# Substitutions in a minibinder against a bacterial Hsp20 protein

The target was a bacterial protein of the Hsp20/alpha crystallin family, and the starting design was a 63-residue minibinder. All structures and outcomes here were computed, and no affinity was measured.

Target sequence: MARDAFRFLPLFLPGAQTARQPEWQPSVDVYRSRNGWLVKFDLAGVHPKDVEWSVAGNALTVRGARRDSLMEEGCRHYHMEITYSRFERRVEVPGDLSSARITTEYRDGMLLVRIEEAGT

Starting design: MKVIEKKVYKETVGGIDYIVLRIILDDGSTIRFYEREDDDKSDEEIIEELLKYAKEFLKRRNQ

Predicted starting complex, target first:
């Protein structure tokens, strides 16, 4: 006798547990400029005071948090797609960034990091 | 566009000590110019360098 155990069990993720939302990873564009690099991060909804950057060797890292700052009272969640979490994005470029001149610009949810190489 | 606010302060970023010039423009932009602290330069000298650089930067931006 062949024992066929057909199970019509629904495939459930462990949804009874609180599922973790994936951490948001900001999108990035990297441009090669005449004097170095221009790195643009899409940080829509992030307050500029909640953004930090650092450089180490050939890497630029941007980190922070995107918070839900909705001020309207009496709202209930209905459909939520935006990730409100801490974030960290690391970008590598050729060269050593430790002596570069850094200028940042934040506008309209975009962070622009200008990296100017010395003596190019 | 016009400078609404200009502030100089110190900040440590990734273990590196900076003097920072922050400028807020009337178009909603916030711009930060970073220069390392240097034992061989006074803070005043570094601030003067930042102000010169920012002035040239903003001049080119406004063209």
């Amino acid at each position: 006798m062949a024992r066929d155990a057909f199970r019509f069990l629904p495939l459930f993720l462990p949804g009874a547990q609180t599922a973790r939302q994936p951490e948001w990873q900001p999108s990035v564009d990297v441009y090669r400029s005449r004097n170095g690099w221009l790195v643009k991060f899409d940080l829509a909804g992030v307050h500029p005071k909640d953004v930090e950057w650092s450089v180490a060797g050939n890497a630029l890292t941007v980190r922070g948090a995107r918070r839900d700052s909705l001020m309207e009272e009496g709202c209930r969640h209905y459909h939520m797609e935006i990730t409100y979490s801490r974030f960290e994005r690391r970008v590598e470029v050729p060269g050593d960034l430790s002596s570069a001149r850094i200028t940042t610009e934040y506008r309209d949810g975009m962070l622009l990091v200008r990296i100017e190489e010395a003596g190019t | 566009m016009k400078v609404i606010e200009k502030k100089v302060y110190k900040e440590t970023v990734g273990g590196i000590d900076y003097i920072v010039l922050r400028i807020i423009l009337d178009d909603g932009s916030t711009i930060r110019f970073y220069e390392r602290e240097d034992d061989d330069k006074s803070d005043e000298e570094i601030i003067e360098e930042l102000l010169k650089y920012a002035k040239e930067f903003l001049k080119r931006r406004n063209q």

In the starting model, the binder's third strand ran alongside a target strand, with backbone hydrogen bonds joining binder T30, R32 and Y34 to target Y106, T104 and I102, respectively. Binder V13, Y18 and Y34 gathered around target W53. Salt bridges linked binder D27 to target R107 and binder E35 to target R101. From the binder's helix, Y53 reached target R101 and E116, F57 rested on target R114, and R61 paired with target E105.

Each step was made on the baseline, the best design up to that point, and compared with it.

## 1. Y34->E + Y53->D

Binder Y34, on the third strand, lay against target W53 and I102 and hydrogen-bonded to both. Binder Y53, on the helix, touched target R101 and hydrogen-bonded to target E116. Computed binding went down sharply, and the baseline was kept. The variant could not be placed reliably. Trading aromatic rings for short acids probably cost packing, though neither substitution was tested alone.

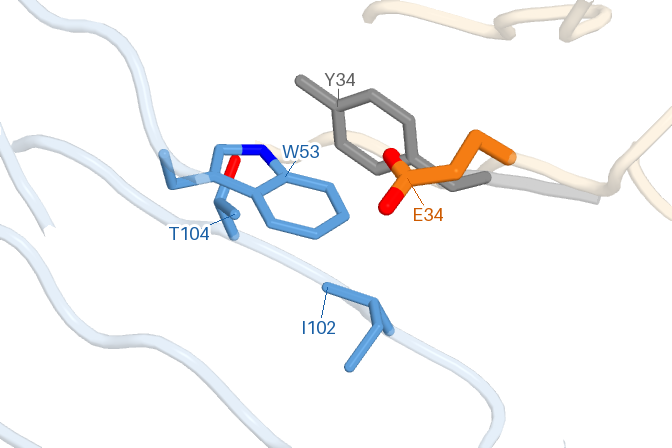
Y34->E laid onto the earlier design's pose, with the old side chain in gray, the new one in orange, and target W53, I102 and T104 in blue. Only one of the repeated predictions is pictured each time, with dashes for its possible hydrogen bonds; the text follows the consensus of the predictions, so the two can differ.

## 2. D27->W

Binder D27, in the loop before the third strand, leaned on target R107 and formed a salt bridge with it. Tryptophan came out far behind in the prediction and was dropped. No dependable binding arrangement emerged. The lost charge pair was a likely cause, and the bulky ring may also have fitted the loop poorly.

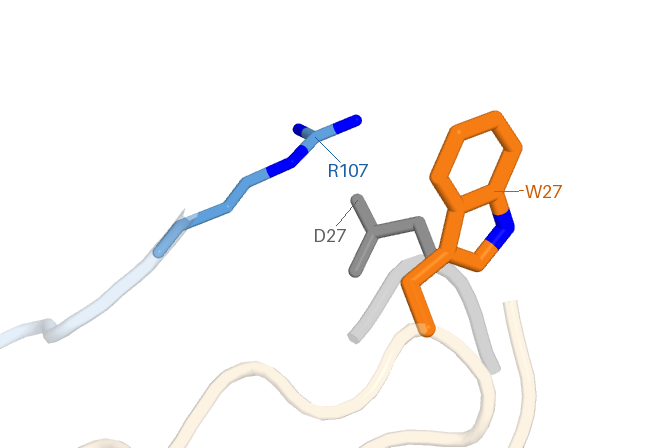
D27->W beside target R107.

## 3. S29->M + T30->S

Early in the third strand, binder S29 touched target R107, while binder T30 paired through its backbone with target Y106. Together the substitutions were expected to hurt badly, so neither was retained. The pose was too uncertain to show contacts. Serine favors strands less than threonine does, which may have mattered, but its effect could not be separated from the methionine's.

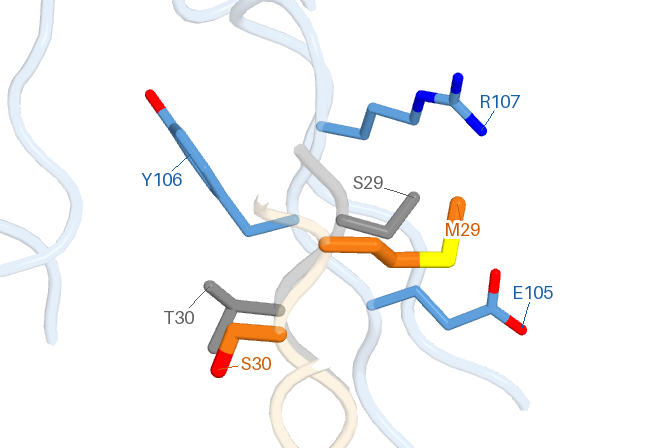
S29->M + T30->S with target E105, Y106 and R107.

## 4. V13->I + R32->N

Binder V13, on the first strand, sat against target W53 and S54, and binder R32 met target T104 through a backbone hydrogen bond. The pair came out ahead in the prediction and became the baseline.

I13 kept the same neighbors, while N32 preserved the backbone pairing and added a side-chain hydrogen bond to target T104. A short amide plausibly suited the threonine hydroxyl across the strand, and isoleucine may have filled its space better. Either substitution could have supplied the gain.

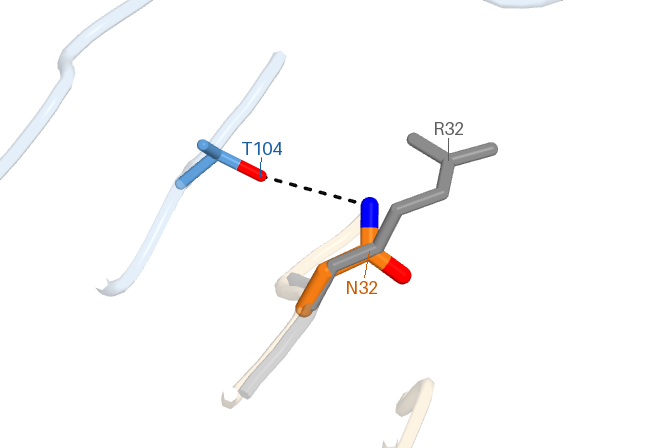
R32->N across from target T104.

## 5. Y34->M

In the new baseline, binder Y34 contacted target W53, I102 and T104, with a side-chain hydrogen bond to the tryptophan. Methionine sent computed binding far down, and tyrosine stayed. The model settled on no trustworthy pose. A flexible, nonpolar chain probably could not replace a flat ring tipped with a hydroxyl.

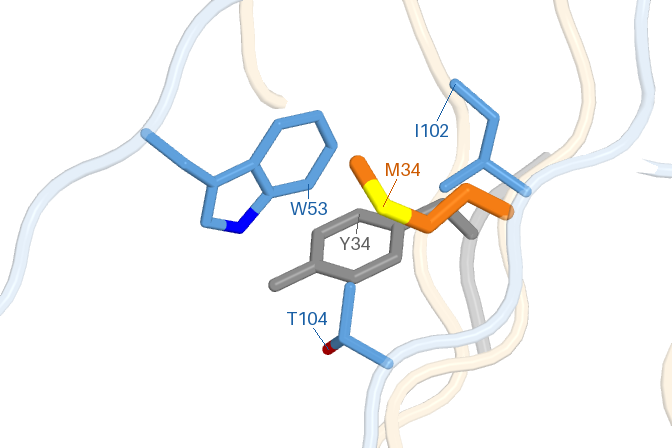
Y34->M among target W53, I102 and T104.

## 6. I31->L + E35->Q

On the third strand, binder I31 rested against target E105, and binder E35 formed a salt bridge with target R101. Computed binding was essentially unchanged, and the baseline stood. L31 still touched target E105, and Q35 held target R101 by a hydrogen bond. A neutral polar partner seemed sufficient for that arginine, unless the two substitutions had offsetting effects.

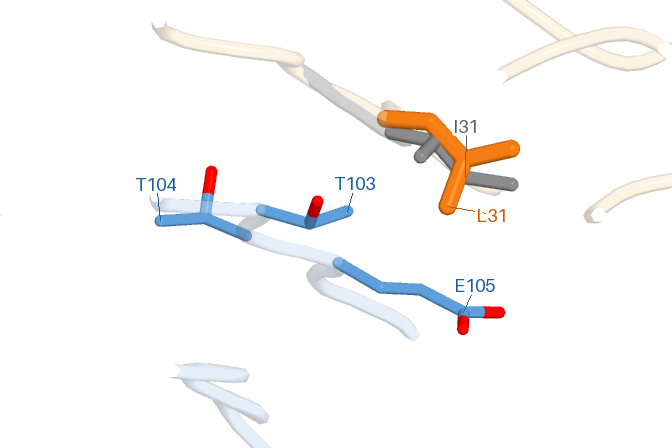
I31->L with target T103, T104 and E105.

## 7. S29->I

The small side chain of binder S29 lay next to target R107. Isoleucine finished about level in the prediction and was not adopted.

I29 reached target E105 as well as R107, and binder R36 gained packing and a hydrogen bond with target S98. However, binder D27 lost its hold on target R107, and binder T30 lost its backbone bond to target Y106. These gains and losses may have cancelled.

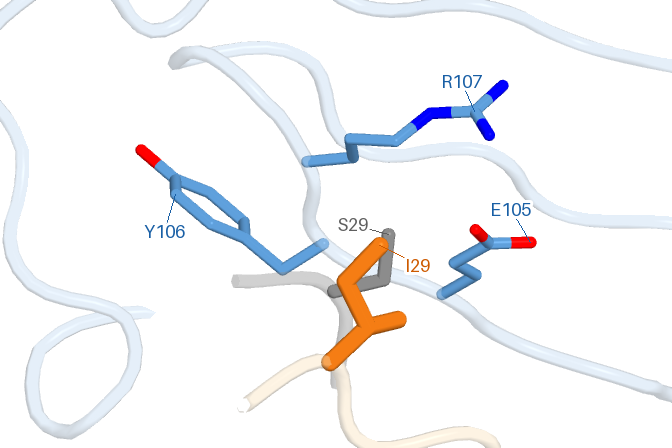
S29->I near target E105, Y106 and R107.

## 8. D27->G + R61->S

Binder D27 engaged target R107 through packing, a salt bridge and a backbone hydrogen bond. Binder R61, near the end of the helix, paired with target E105 while lying close to the similarly charged target R107. The variant fell far behind in the prediction and was discarded. Its position on the target was unresolved. Removing the salt bridges was a plausible cause, and glycine may also have loosened the loop.

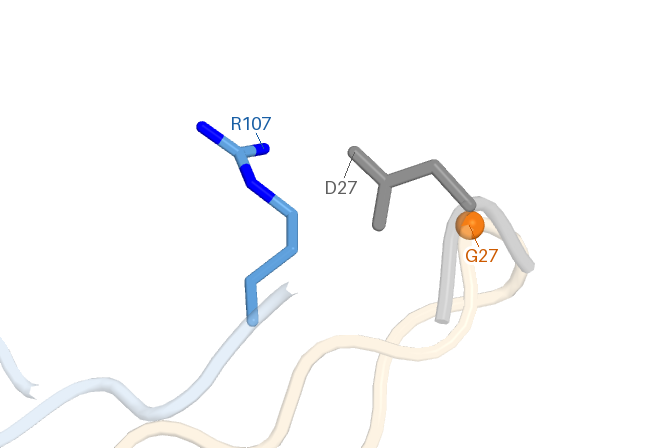
D27->G next to target R107.

## 9. T30->I

Binder T30 took part in the interface only through its backbone bond to target Y106. With isoleucine, computed binding went up, and the substitution joined the baseline. I30 kept that bond and also settled against P48 in a target loop. Like threonine, isoleucine branches near the backbone and suits a strand, while its larger nonpolar surface probably matched the proline ring better.

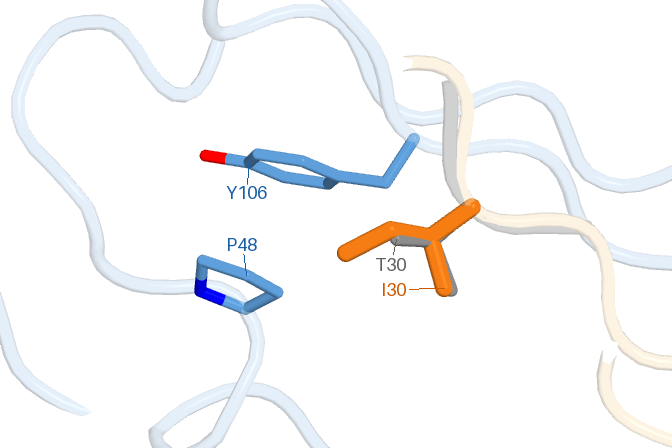
T30->I with target P48 and Y106.

## 10. I30->T + Y34->H

Binder I30 touched target P48, and binder Y34 lay among target W53, I102 and T104. This combination was expected to hurt severely, leaving the baseline in place.

T30 kept its backbone pairing but no longer reached the proline. H34 still touched target W53 and I102 and added a hydrogen bond to the I102 backbone, yet it lost the bond to W53 and the contact with T104. Undoing step 9 likely explained part of the drop, and the smaller ring may have added to it.

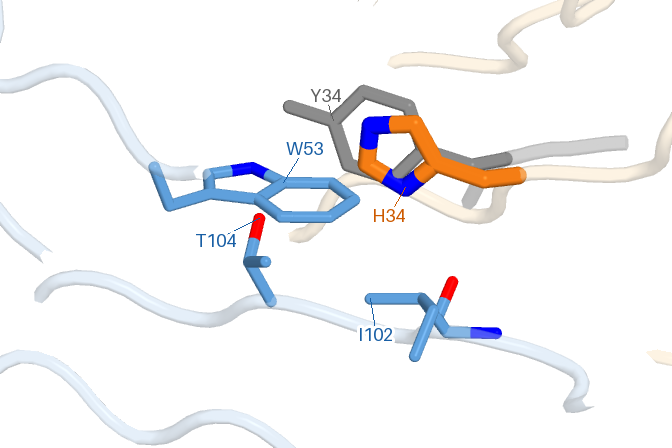
Y34->H beside target W53, I102 and T104.

## 11. R61->N

Binder R61 lay near both an opposite charge, its salt-bridge partner E105 on the target, and a like charge, target R107. Computed binding went down steeply with asparagine, so arginine was retained. N61 made no consistent contact with the target. The long, positive side chain's attraction to the glutamate apparently outweighed any repulsion from the nearby arginine.

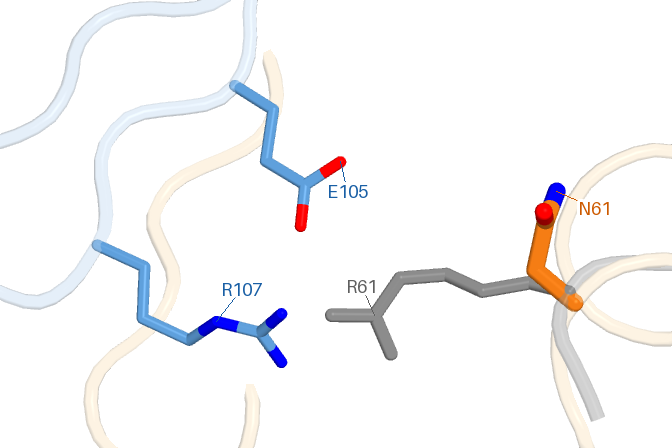
R61->N with target E105 and R107.

## 12. Y53->W

From the helix, binder Y53 pressed against target R101 and E116 and hydrogen-bonded to the latter. The substitution was expected to make little difference and was not carried forward. The binder's new tryptophan stayed against target R101 but lost target E116. A broader ring may have compensated, or the glutamate contact may have contributed little.

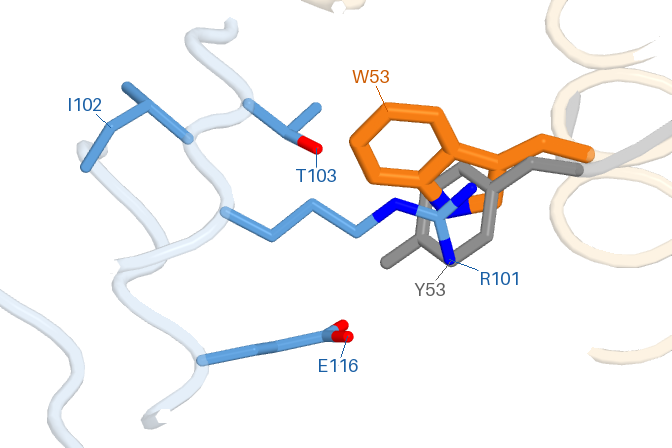
Binder Y53->W near target R101, I102, T103 and E116.

## 13. Y34->I

Binder Y34 spanned target W53, I102 and T104 and hydrogen-bonded to the tryptophan. In the prediction, isoleucine came out far behind, and the baseline held.

I34 preserved the backbone pairing and touched target W53 and I102, but it lacked the side-chain hydrogen bond and the T104 contact. Histidine had lost the same features in step 10. Together with the methionine result, this suggested that the site needed tyrosine's reach and hydroxyl in addition to nonpolar bulk.

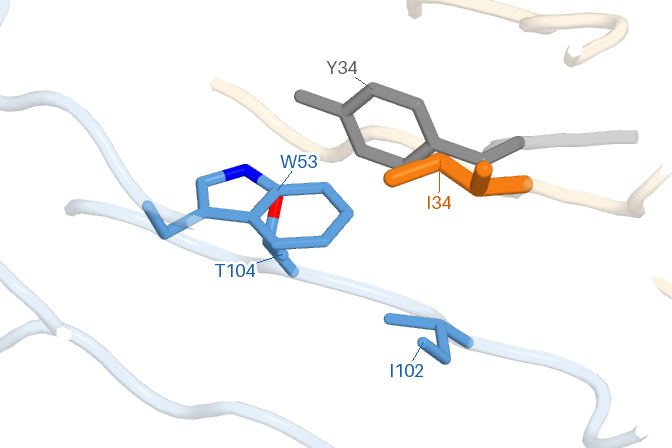
Y34->I amid target W53, I102 and T104.

## 14. I19->M + L50->V

Binder I19, on the second strand, and binder L50, on the helix, had no lasting contact with the target. Computed binding went up, and both substitutions entered the baseline. Neither M19 nor V50 engaged the target consistently, so the contacts did not explain the gain. A change in the binder's internal packing was one possibility.

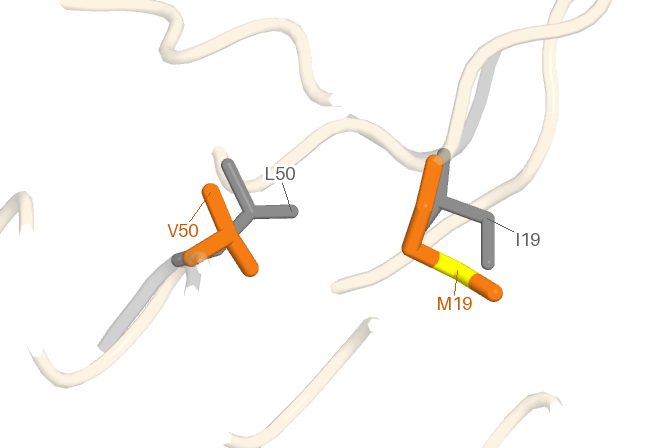
I19->M + L50->V in the binder, with no target residue close enough to be drawn.

## 15. Y18->Q

Binder Y18 extended from the second strand to lie against target W53. Glutamine was expected to hurt greatly and was set aside. Q18 had no persistent partner on the target. The broad face of the tryptophan probably needed the cover of an aromatic neighbor, which a flexible polar chain did not provide.

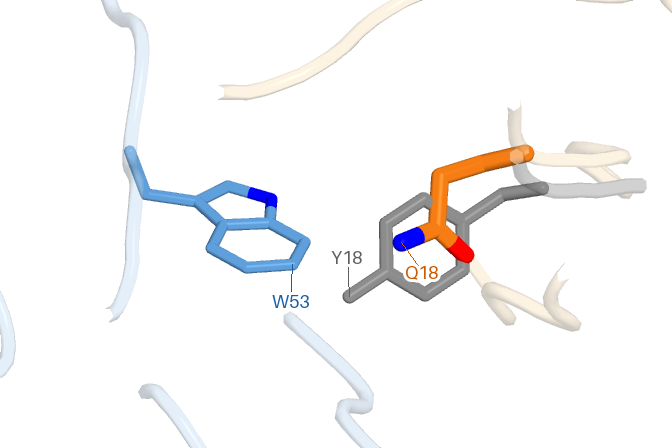
Y18->Q beside target W53.

## 16. D27->E

Binder D27 lay against target R107 in a salt bridge. Lengthening the acid left computed binding about where it was, and aspartate remained in the baseline.

E27 kept both the packing and the charge pair. Elsewhere, binder S29 gained contact and a hydrogen bond with target E105, while binder N32 lost its side-chain bond to target T104. Set beside the tryptophan and glycine variants, this suggested that negative charge mattered more than exact length.

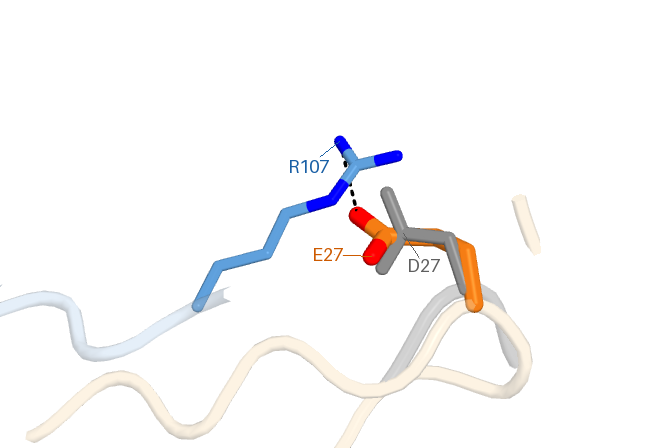
D27->E with target R107.

## 17. K52->R

Binder K52 sat on the helix without regularly meeting the target. The prediction put arginine roughly even with lysine, and the baseline was unchanged. R52 likewise found no stable partner, consistent with a charge-preserving substitution outside the interface.

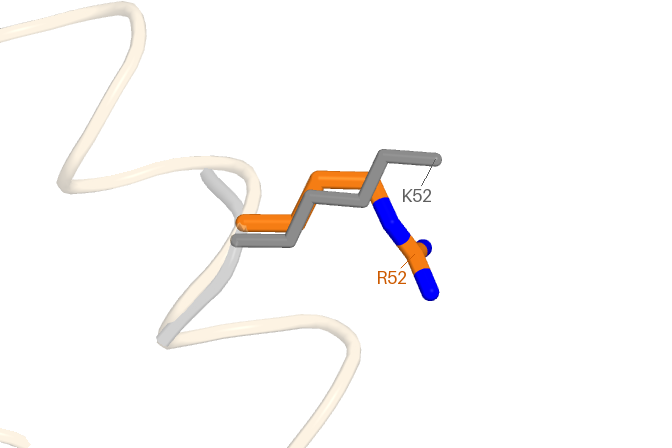
K52->R in the binder, with no target residue near enough to be drawn.

## 18. I31->V + R61->Y

Both binder residues met target E105, I31 by packing and R61 by a salt bridge. The pair came out a long way behind in the prediction and was not kept. V31 still touched the glutamate, and Y61 lay against it and formed a hydrogen bond. Given step 11, the missing charge pair was the likelier cause, although the smaller valine could also have contributed.

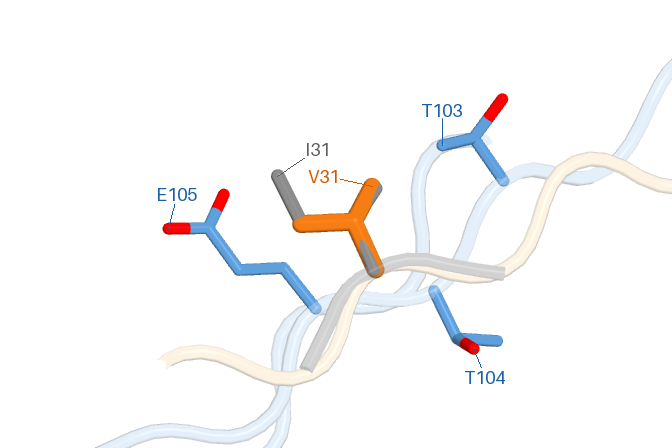
I31->V alongside target T103, T104 and E105.

## 19. I30->L + R61->M

Binder I30 rested on target P48 and paired with target Y106, while binder R61 formed its salt bridge with target E105. Computed binding went down by a wide margin, and both substitutions were dropped.

L30 kept the backbone bond but missed the proline, and M61 had no sustained target contact. Packing was also lost between binder Y53 and target E116, and between binder F57 and target T103. Leucine's different branching and a less firmly anchored helix may both have played a part.

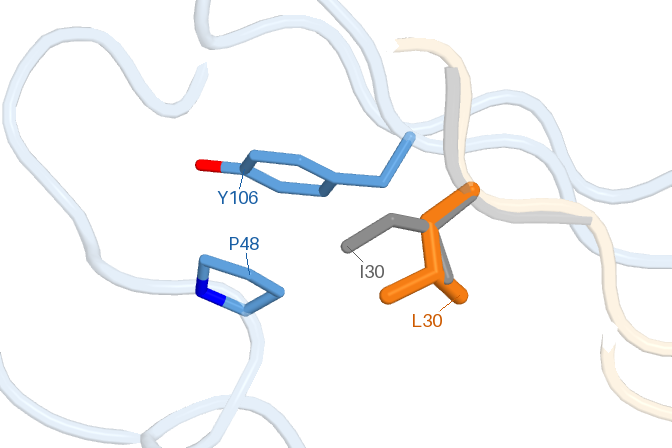
I30->L near target P48 and Y106.

## The final design

The best design was the baseline from step 14, carrying V13->I + I19->M + T30->I + R32->N + L50->V. It came out far ahead of the starting design in the prediction, and its interface was modelled with confidence.

Final sequence: MKVIEKKVYKETIGGIDYMVLRIILDDGSIINFYEREDDDKSDEEIIEEVLKYAKEFLKRRNQ

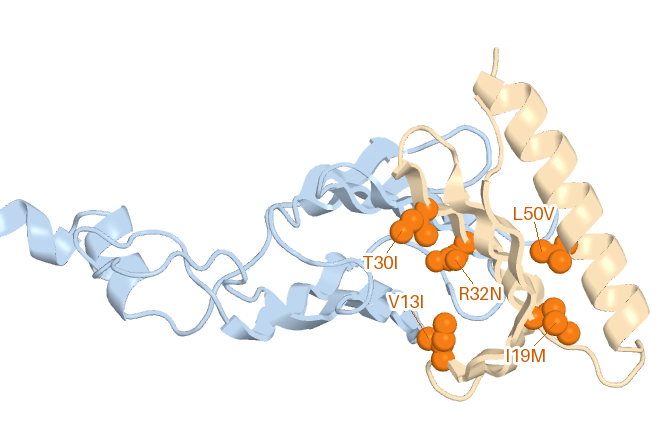
The whole final complex, with the target in pale blue, the binder in pale orange, and side chains that differ from the start as orange spheres.

## What the predictions favored

The predictions favored a binder strand paired through positions 30, 32 and 34 with target Y106, T104 and I102. Isoleucine did best at binder position 30, where it reached target P48 and threonine and leucine did not. Asparagine at 32 offered target T104 a hydrogen bond, though its benefit was seen only together with isoleucine at 13.

Around target W53, the favored binder residues were tyrosines at 18 and 34 and a branched nonpolar side chain at 13. Every variant that replaced either tyrosine fell far behind in the prediction. Complementary charge was also favored, with an acid at binder position 27 for target R107 and arginine at 61 for target E105.

There was more latitude elsewhere in the binder, where I29, L31 with Q35, R52 and tryptophan at 53 left computed binding about level. Binder M19 and V50 were favored as a pair, for reasons the contacts did not reveal. The changes to avoid were those that removed the tyrosines beside target W53, gave up the contact with target P48, or neutralized binder position 27 or 61.